Mutating a minibinder against a BsuPI domain protein

The starting design is an 80-residue minibinder that sits with its second helix and third strand against an intracellular proteinase inhibitor BsuPI domain-containing protein from unclassified Halobacteriales. All structures and changes in binding here are predicted, not measured.

Target sequence: MTDGYDFDLAYESTTPEGRTRFEVEVVEDVEPPEIARLQFSLTNESDRELRPAMTSGVPPPFGILKLYGPAGAFLLWSDSYRSHDGVHTEGVRVTGRVKPTCMTHLEPHERVTETYSVRSDEYGLRSRGGLRPGEYEILGAGGRPITIDGQERPVDVVVTER

Starting design: MPRVERFIQEVLERNPNAKYEKRIINGKPVFILQVKEEDIDDAQFDLEEQIDDDPDISYRIKEKKDGYRRIEITDKSLNQ

Here is the predicted structure of the unmutated complex.
């Protein structure tokens, strides 16, 4: 069975203060070795410049993300990992972090995005027998939800076989 | 005990085959885990869970040598 996977996402988009909007989209039209592609975005919905406090943003704004399931966690790859000097990589594998202070800075109404992928050539995913249908969470590198101004933004994922 | 050493002890408890040493290089402590190649993903996961978003702690996994990978950990809060 290699027809692919559907990703159904559940998360809270608006902060209680209403200043920012957090969104996650499943991007269609992925090709091997990508199994899925997810676009994360943060929008400043106010008329003021914002500097939201983010969970460690190396690379900014969302950092290194993982897909957490019963068998462990799998890296969500972003090309920004390879280009950011605070992250060490080998291929599509993160092998280290040097953590400079990073700030997320949003002009009024600015939207910033990062694209992450689940990849069949990810080392941990392959060694654990591949992606399987089930319930997952998207968490930061430390195993905790993304946090924006002290508010957790867990992203729940249901993976089904197509 | 410094936070970084507590983090490392938690990793060692979950990864009993890993070996640990502390060195002083150019006057700065470097914390070193030697982890079997087959265990490296789990050790890295456990380390990152402990580090979380600490702004002072960095790590790098070195190339495999003799079936092991070396994780070098530094903590800039311990610098002079």
């Amino acid at each position: 069975m290699t027809d692919g996977y559907d990703f159904d996402l559940a998360y809270e988009s608006t902060t209680p203060e209403g200043r920012t909007r957090f969104e996650v989209e499943v991007v269609e039209d992925v090709e091997p070795p990508e199994i899925a592609r997810l676009q994360f975005s943060l929008t400043n919905e106010s008329d003021r410049e914002l500097r939201p406090a983010m969970t460690s943003g190396v690379p900014p704004p969302f950092g290194i993300l993982k897909l957490y399931g019963p068998a462990g966690a799998f890296l969500l790859w972003s090309d920004s990992y390879r280009s950011h000097d605070g992250v060490h990589t080998e291929g599509v594998r993160v092998t280290g972090r040097v953590k400079p202070t990073c700030m997320t800075h949003l002009e009024p109404h600015e939207r910033v995005t990062e694209t992450y992928s689940v990849r069949s050539d990810e080392y941990g995913l392959r060694s654990r027998g591949g992606l399987r249908p089930g319930e997952y969470e998207i968490l930061g590198a430390g195993g905790r939800p993304i946090t924006i101004d002290g508010q957790e933004r867990p992203v729940d994922v249901v993976v089904t076989e197509r | 005990m410094p936070r970084v050493e507590r983090f490392i002890q938690e990793v060692l408890e979950r990864n009993p085959n890993a070996k640990y040493e502390k060195r002083i290089i150019n006057g700065k402590p470097v914390f070193i885990l030697q982890v079997k190649e087959e265990d490296i993903d789990d050790a890295q996961f456990d380390l990152e869970e402990q580090i979380d978003d600490d702004p002072d702690i960095s790590y790098r996994i070195k190339e495999k040598k003799d079936g092991y990978r070396r994780i070098e950990i530094t903590d800039k809060s311990l610098n002079q």

On the binder's helix, Phe45 rests against target Tyr68 and Ala73, while Asp41, Asp42 and Glu48 pair with target Arg93, Arg128 and Lys66. Asp52, in the following loop, reaches target Arg144. Along the strand, Tyr59 and Ile61 make backbone hydrogen bonds with target Arg97 and Thr95.

The first step is E48L+R60K. Glu48 has its salt bridge to target Lys66, and Arg60 lies against target His88. The calculation disfavors the pair. Lys60 keeps the His88 contact and adds target Val98, but Leu48 only grazes target Gly142, and the Asp52 bridge to Arg144 disappears. Lost charge pairing is a plausible cause, though neither mutation is tested alone.

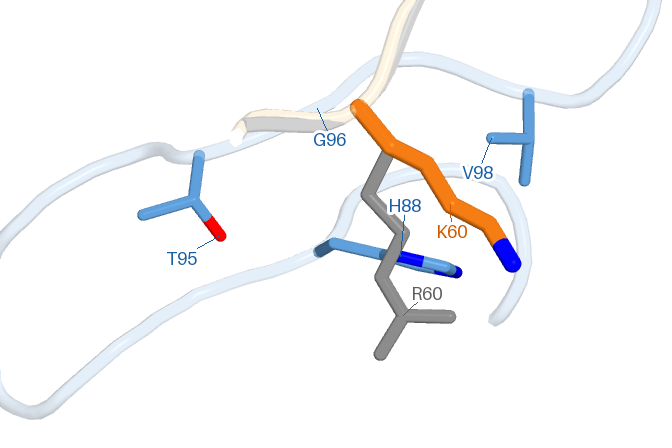
R60K, with the old side chain gray, the new one orange, and target His88, Thr95, Gly96 and Val98 blue. Each close-up shows one of several predicted models, with close polar atoms joined by dashes; only those that persist from model to model count as bonds in the text.

Next comes E37P+E49K. Glu37 has no lasting contact, and Glu49 brushes target Ala141 and Gly142. By the model, this variant is far less likely to bind. Lys49 ends up near target Arg144, and Phe45 loses target Ala73. Pro37 makes no steady contact but may disturb the helix, while lysine may be repelled by this basic surface.

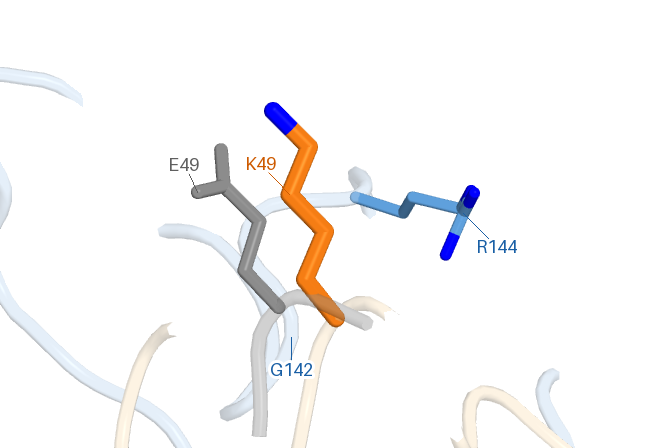
E49K beside target Gly142 and Arg144.

R69K+K76Y changes an arginine that bridges to target Glu90 and a lysine that skims target Lys99. It is disfavored by the calculation. Tyr76 skims the same residue, whereas Lys69 loses the bridge yet stays near the positive target Arg93. The shorter side chain seems to keep the repulsion without the attraction.

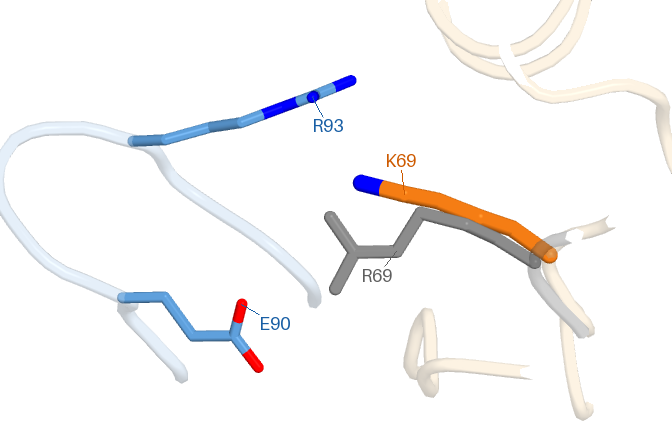
R69K with target Glu90 and Arg93.

R14K+P29I alters the first helix and second strand, where neither residue holds a steady target contact. The model rates it more likely to bind, and it becomes the working design. The new residues make no steady contact either, so the interface does not explain the gain. An effect on the binder's own fold is possible, since isoleucine generally suits a strand better than proline.

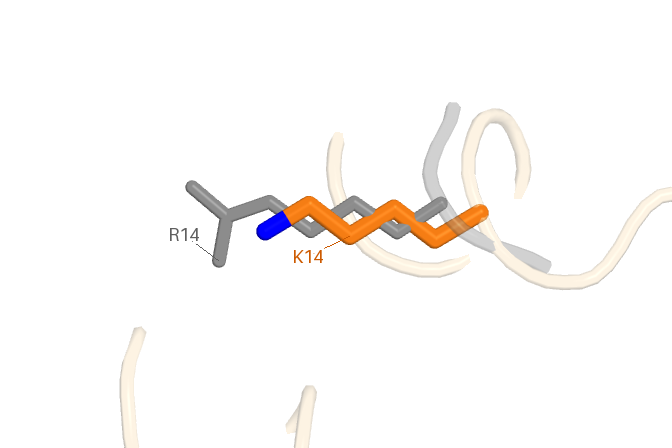
R14K, with no target residue close enough to be drawn.

On that background comes D46W+R60S. In the working design, Asp46 forms a salt bridge with target Arg126, and Arg60 still leans on target His88. The calculation strongly disfavors the change. Ser60 hydrogen bonds to His88, but Trp46 finds no partner. Binder Asp41 also lets go of target Leu125, and Asp42 of Arg126, suggesting that this stretch of helix loses its hold on the target loop.

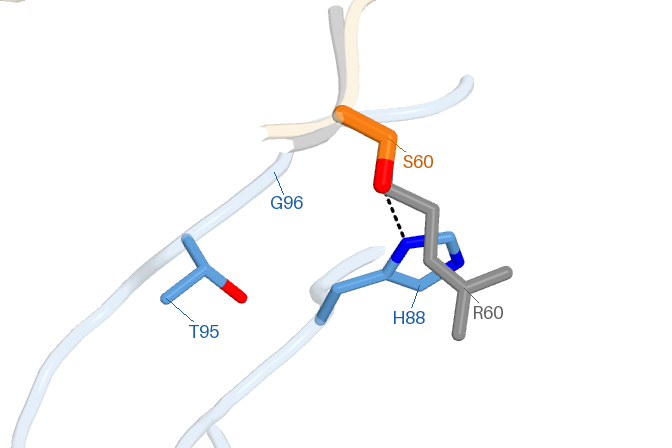
R60S near target His88, Thr95 and Gly96.

In F45M+E49D, the phenylalanine being replaced nestles among target Tyr68, Ala73, Leu125 and Arg126, while Glu49 lightly touches target Tyr68, Ala141 and Gly142. Binding becomes much less likely, by the model. The binder shifts, Met45 only grazes target Lys66 and Ala73, and Asp49 skims target Gly142 and Gly143. Asp41 and Asp42 lose their loop contacts. A flexible chain may be a poor substitute for the flat ring.

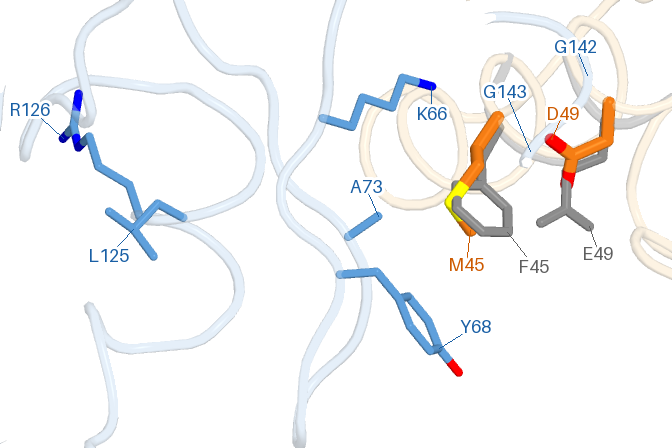
F45M+E49D with target Lys66, Tyr68, Ala73, Leu125, Arg126, Gly142 and Gly143.

F45L+E49D replaces the same two residues, this time putting leucine where the ring sits. It too is heavily disfavored by the calculation. Leu45 does settle against target Lys66 and Ala73, but the binder shifts and the same loop contacts go. Hydrophobicity alone appears insufficient, although both variants carry E49D, which may share the blame.

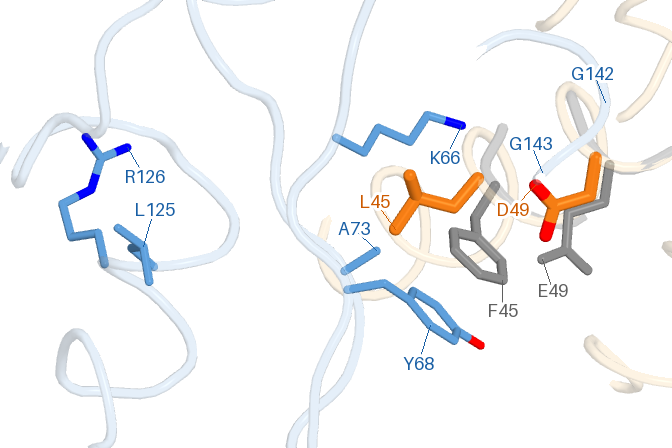
F45L+E49D with target Lys66, Tyr68, Ala73, Leu125, Arg126, Gly142 and Gly143.

D46Q+D54W involves the aspartate paired with target Arg126 and a loop aspartate at the edge of target Pro100. The model finds this design less likely to bind. Neither new residue keeps a contact, and Asp41 and Asp42 again leave the target loop, though Glu37 gains a bridge to target Arg93. Both replacements of Asp46 thus accompany the same losses, hinting that its charge helps anchor the helix.

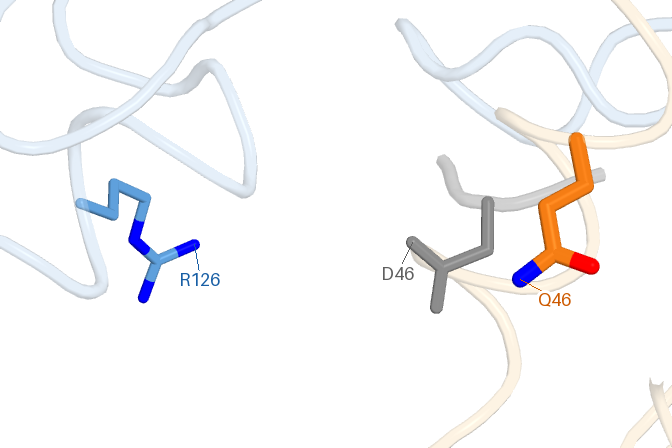
D46Q and target Arg126.

With E49K+E63R, the lightly engaged Glu49 changes along with Glu63, which has no regular partner. The calculation disfavors this by a wide margin. Lys49 makes a backbone hydrogen bond to target Arg144 and Arg63 just reaches target Glu90, but Asp41 and Asp42 lose Leu125 and Arg126. Turning acids into bases probably suits this arginine-rich site poorly.

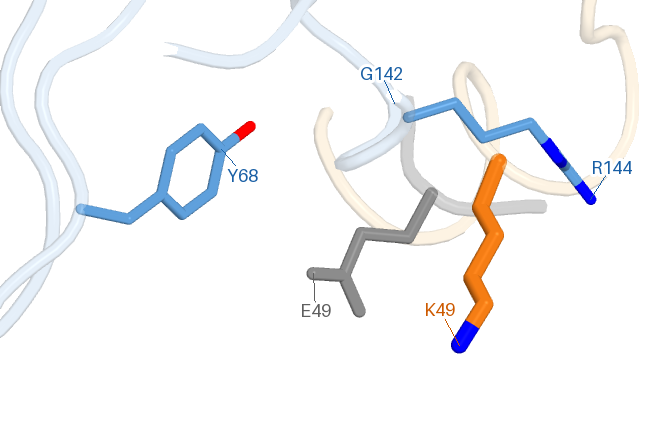
E49K among target Tyr68, Gly142 and Arg144.

E49D+Y59L shortens that same glutamate and replaces the tyrosine lying across target Gly96 and Arg97. The result is less likely to bind, by the model. The binder moves, Asp49 brushes target Gly72, and Leu59 keeps only glancing contacts, without the backbone pairing to Arg97. Tyrosine may help hold the strand in place, but every variant containing E49D shifts, so the cause is uncertain.

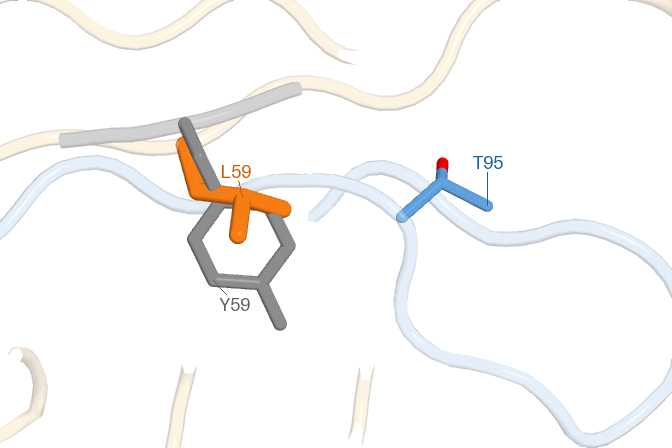
Y59L near target Thr95, with the old binder laid onto the new pose.

The next step is D52Y+R60N. Asp52 touches target Gly142, bridges to Arg144 and has a backbone hydrogen bond to Arg97; Arg60 rests on target His88. This combination is strongly disfavored by the calculation. Asn60 stays on His88 and adds a hydrogen bond. Tyr52 spreads over target Thr55, Ala141, Gly142 and Arg144, but gives up the aspartate's polar interactions, which extra packing apparently cannot replace.

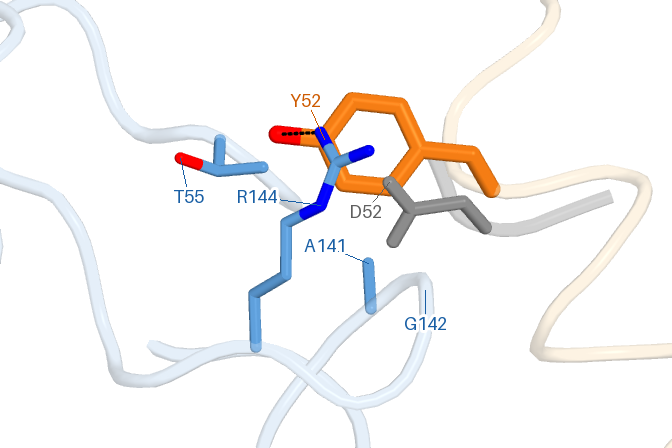
D52Y with target Thr55, Ala141, Gly142 and Arg144.

R60L+S77A again changes the arginine on target His88, together with a loop serine that has no steady contact. The calculation favors it, and both mutations join R14K+P29I in the working design. Leu60 still lies against His88, and Ala77 stays uninvolved. Leucine may supply the packing without bringing positive charge to a basic surface. The uncharged serine and asparagine tried here came with mutations of salt-bridging aspartates, so they offer no clean comparison, and S77A may also contribute.

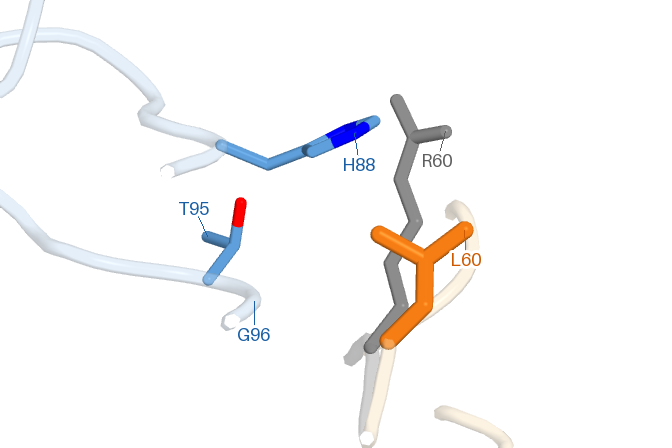
R60L beside target His88, Thr95 and Gly96.

D41T+E49Y follows. Asp41 sits against target Leu125, and Glu49 now hydrogen bonds to target Tyr68. By the model, the chance of binding falls. Thr41 hydrogen bonds to target Arg93 and Tyr49 leans on target Arg144, while Phase45 loses Ala73 and Asp52 loses Gly142. The new contacts may not repay the lost packing and negative charge.

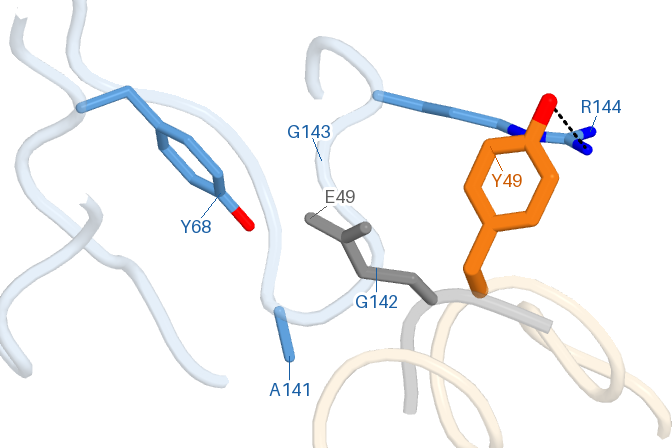
E49Y with target Tyr68, Ala141, Gly142, Gly143 and Arg144.

F45Y+E48L adds a hydroxyl to the ring beside target Tyr68 and replaces the glutamate paired with target Lys66. The calculation comes out against it. Tyr45 retains the ring's contacts except Leu125, and Leu48 has no steady partner. Glu49 leaves Tyr68 to take over Lys66, and Asp52 loses its bridge to Arg144. That bridge also broke in the earlier E48L variant, which suggests Glu48 helps position its neighbors.

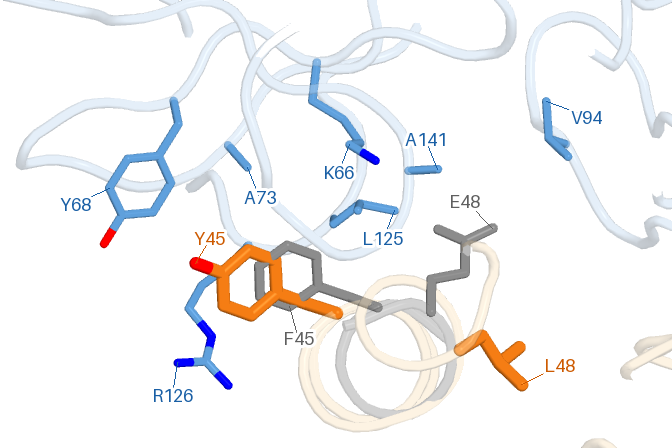
F45Y+E48L with target Lys66, Tyr68, Ala73, Val94, Leu125, Arg126 and Ala141.

In Q44L+P55L, the original glutamine hydrogen bonds to the backbone of target Val94, and the proline grazes target Pro100 and Thr101. The model makes this variant far less likely to bind. Leu44 merely brushes Val94, as Leu55 does Pro100, and the links from Glu49 to Tyr68 and Asp52 to Arg144 lose their hydrogen bond and salt bridge, respectively. Leucine's side chain cannot hydrogen bond, and removing proline may also loosen the loop.

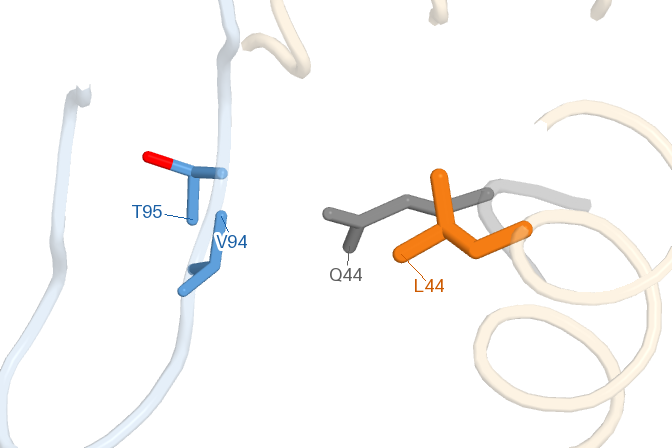
Q44L next to target Val94 and Thr95.

K14S+D52E changes Lys14, which by now has a backbone hydrogen bond to target Arg126, and lengthens the aspartate facing target Arg97, Gly142 and Arg144. It is sharply disfavored by the calculation. Ser14 has no steady contact, while Glu52 keeps the hydrogen bond and salt bridge but no longer packs against Arg144. These modest changes only partly explain so large a drop; side-chain length may matter at either position.

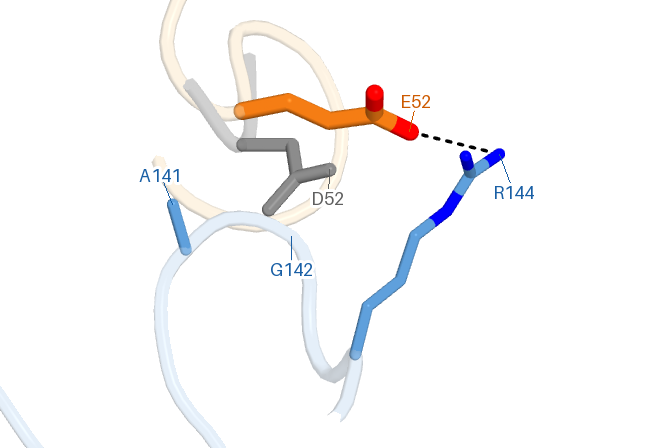
D52E with target Ala141, Gly142 and Arg144.

The best design overall is R14K+P29I+R60L+S77A. By the model it is far more likely to bind than the start, and its interface is predicted with confidence.

Final design: MPRVERFIQEVLEKNPNAKYEKRIINGKIVFILQVKEEDIDDAQFDLEEQIDDDPDISYLIKEKKDGYRRIEITDKALNQ

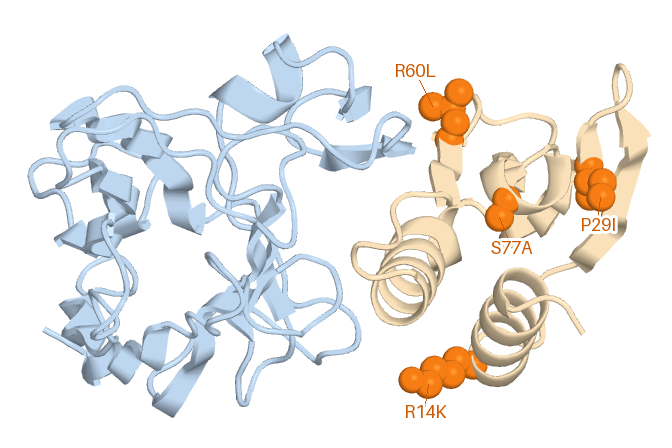
The whole final complex, with the target pale blue, the binder pale orange and the side chains that differ from the start as orange spheres.

For this target, the predictions favor an acidic helix built around an aromatic ring. Phe45 fits among target Tyr68, Ala73, Leu125 and Arg126. Around it, Asp42 and Asp46 pair with target Arg126, Glu48 pairs with target Lys66, and Glu49 and Gln44 hydrogen bond to target Tyr68 and the Val94 backbone. They also favor a short acid at binder position 52 facing target Arg144, backbone pairing through Tyr59 and Ile61, leucine at 60 against target His88, and arginine at 69 to reach target Glu90.

The predictions argue against lysine at 49, nonaromatic residues at 45, and trading salt bridges or hydrogen bonds for hydrophobic bulk. Because every step changes two residues at once, each of these single-position preferences remains an inference.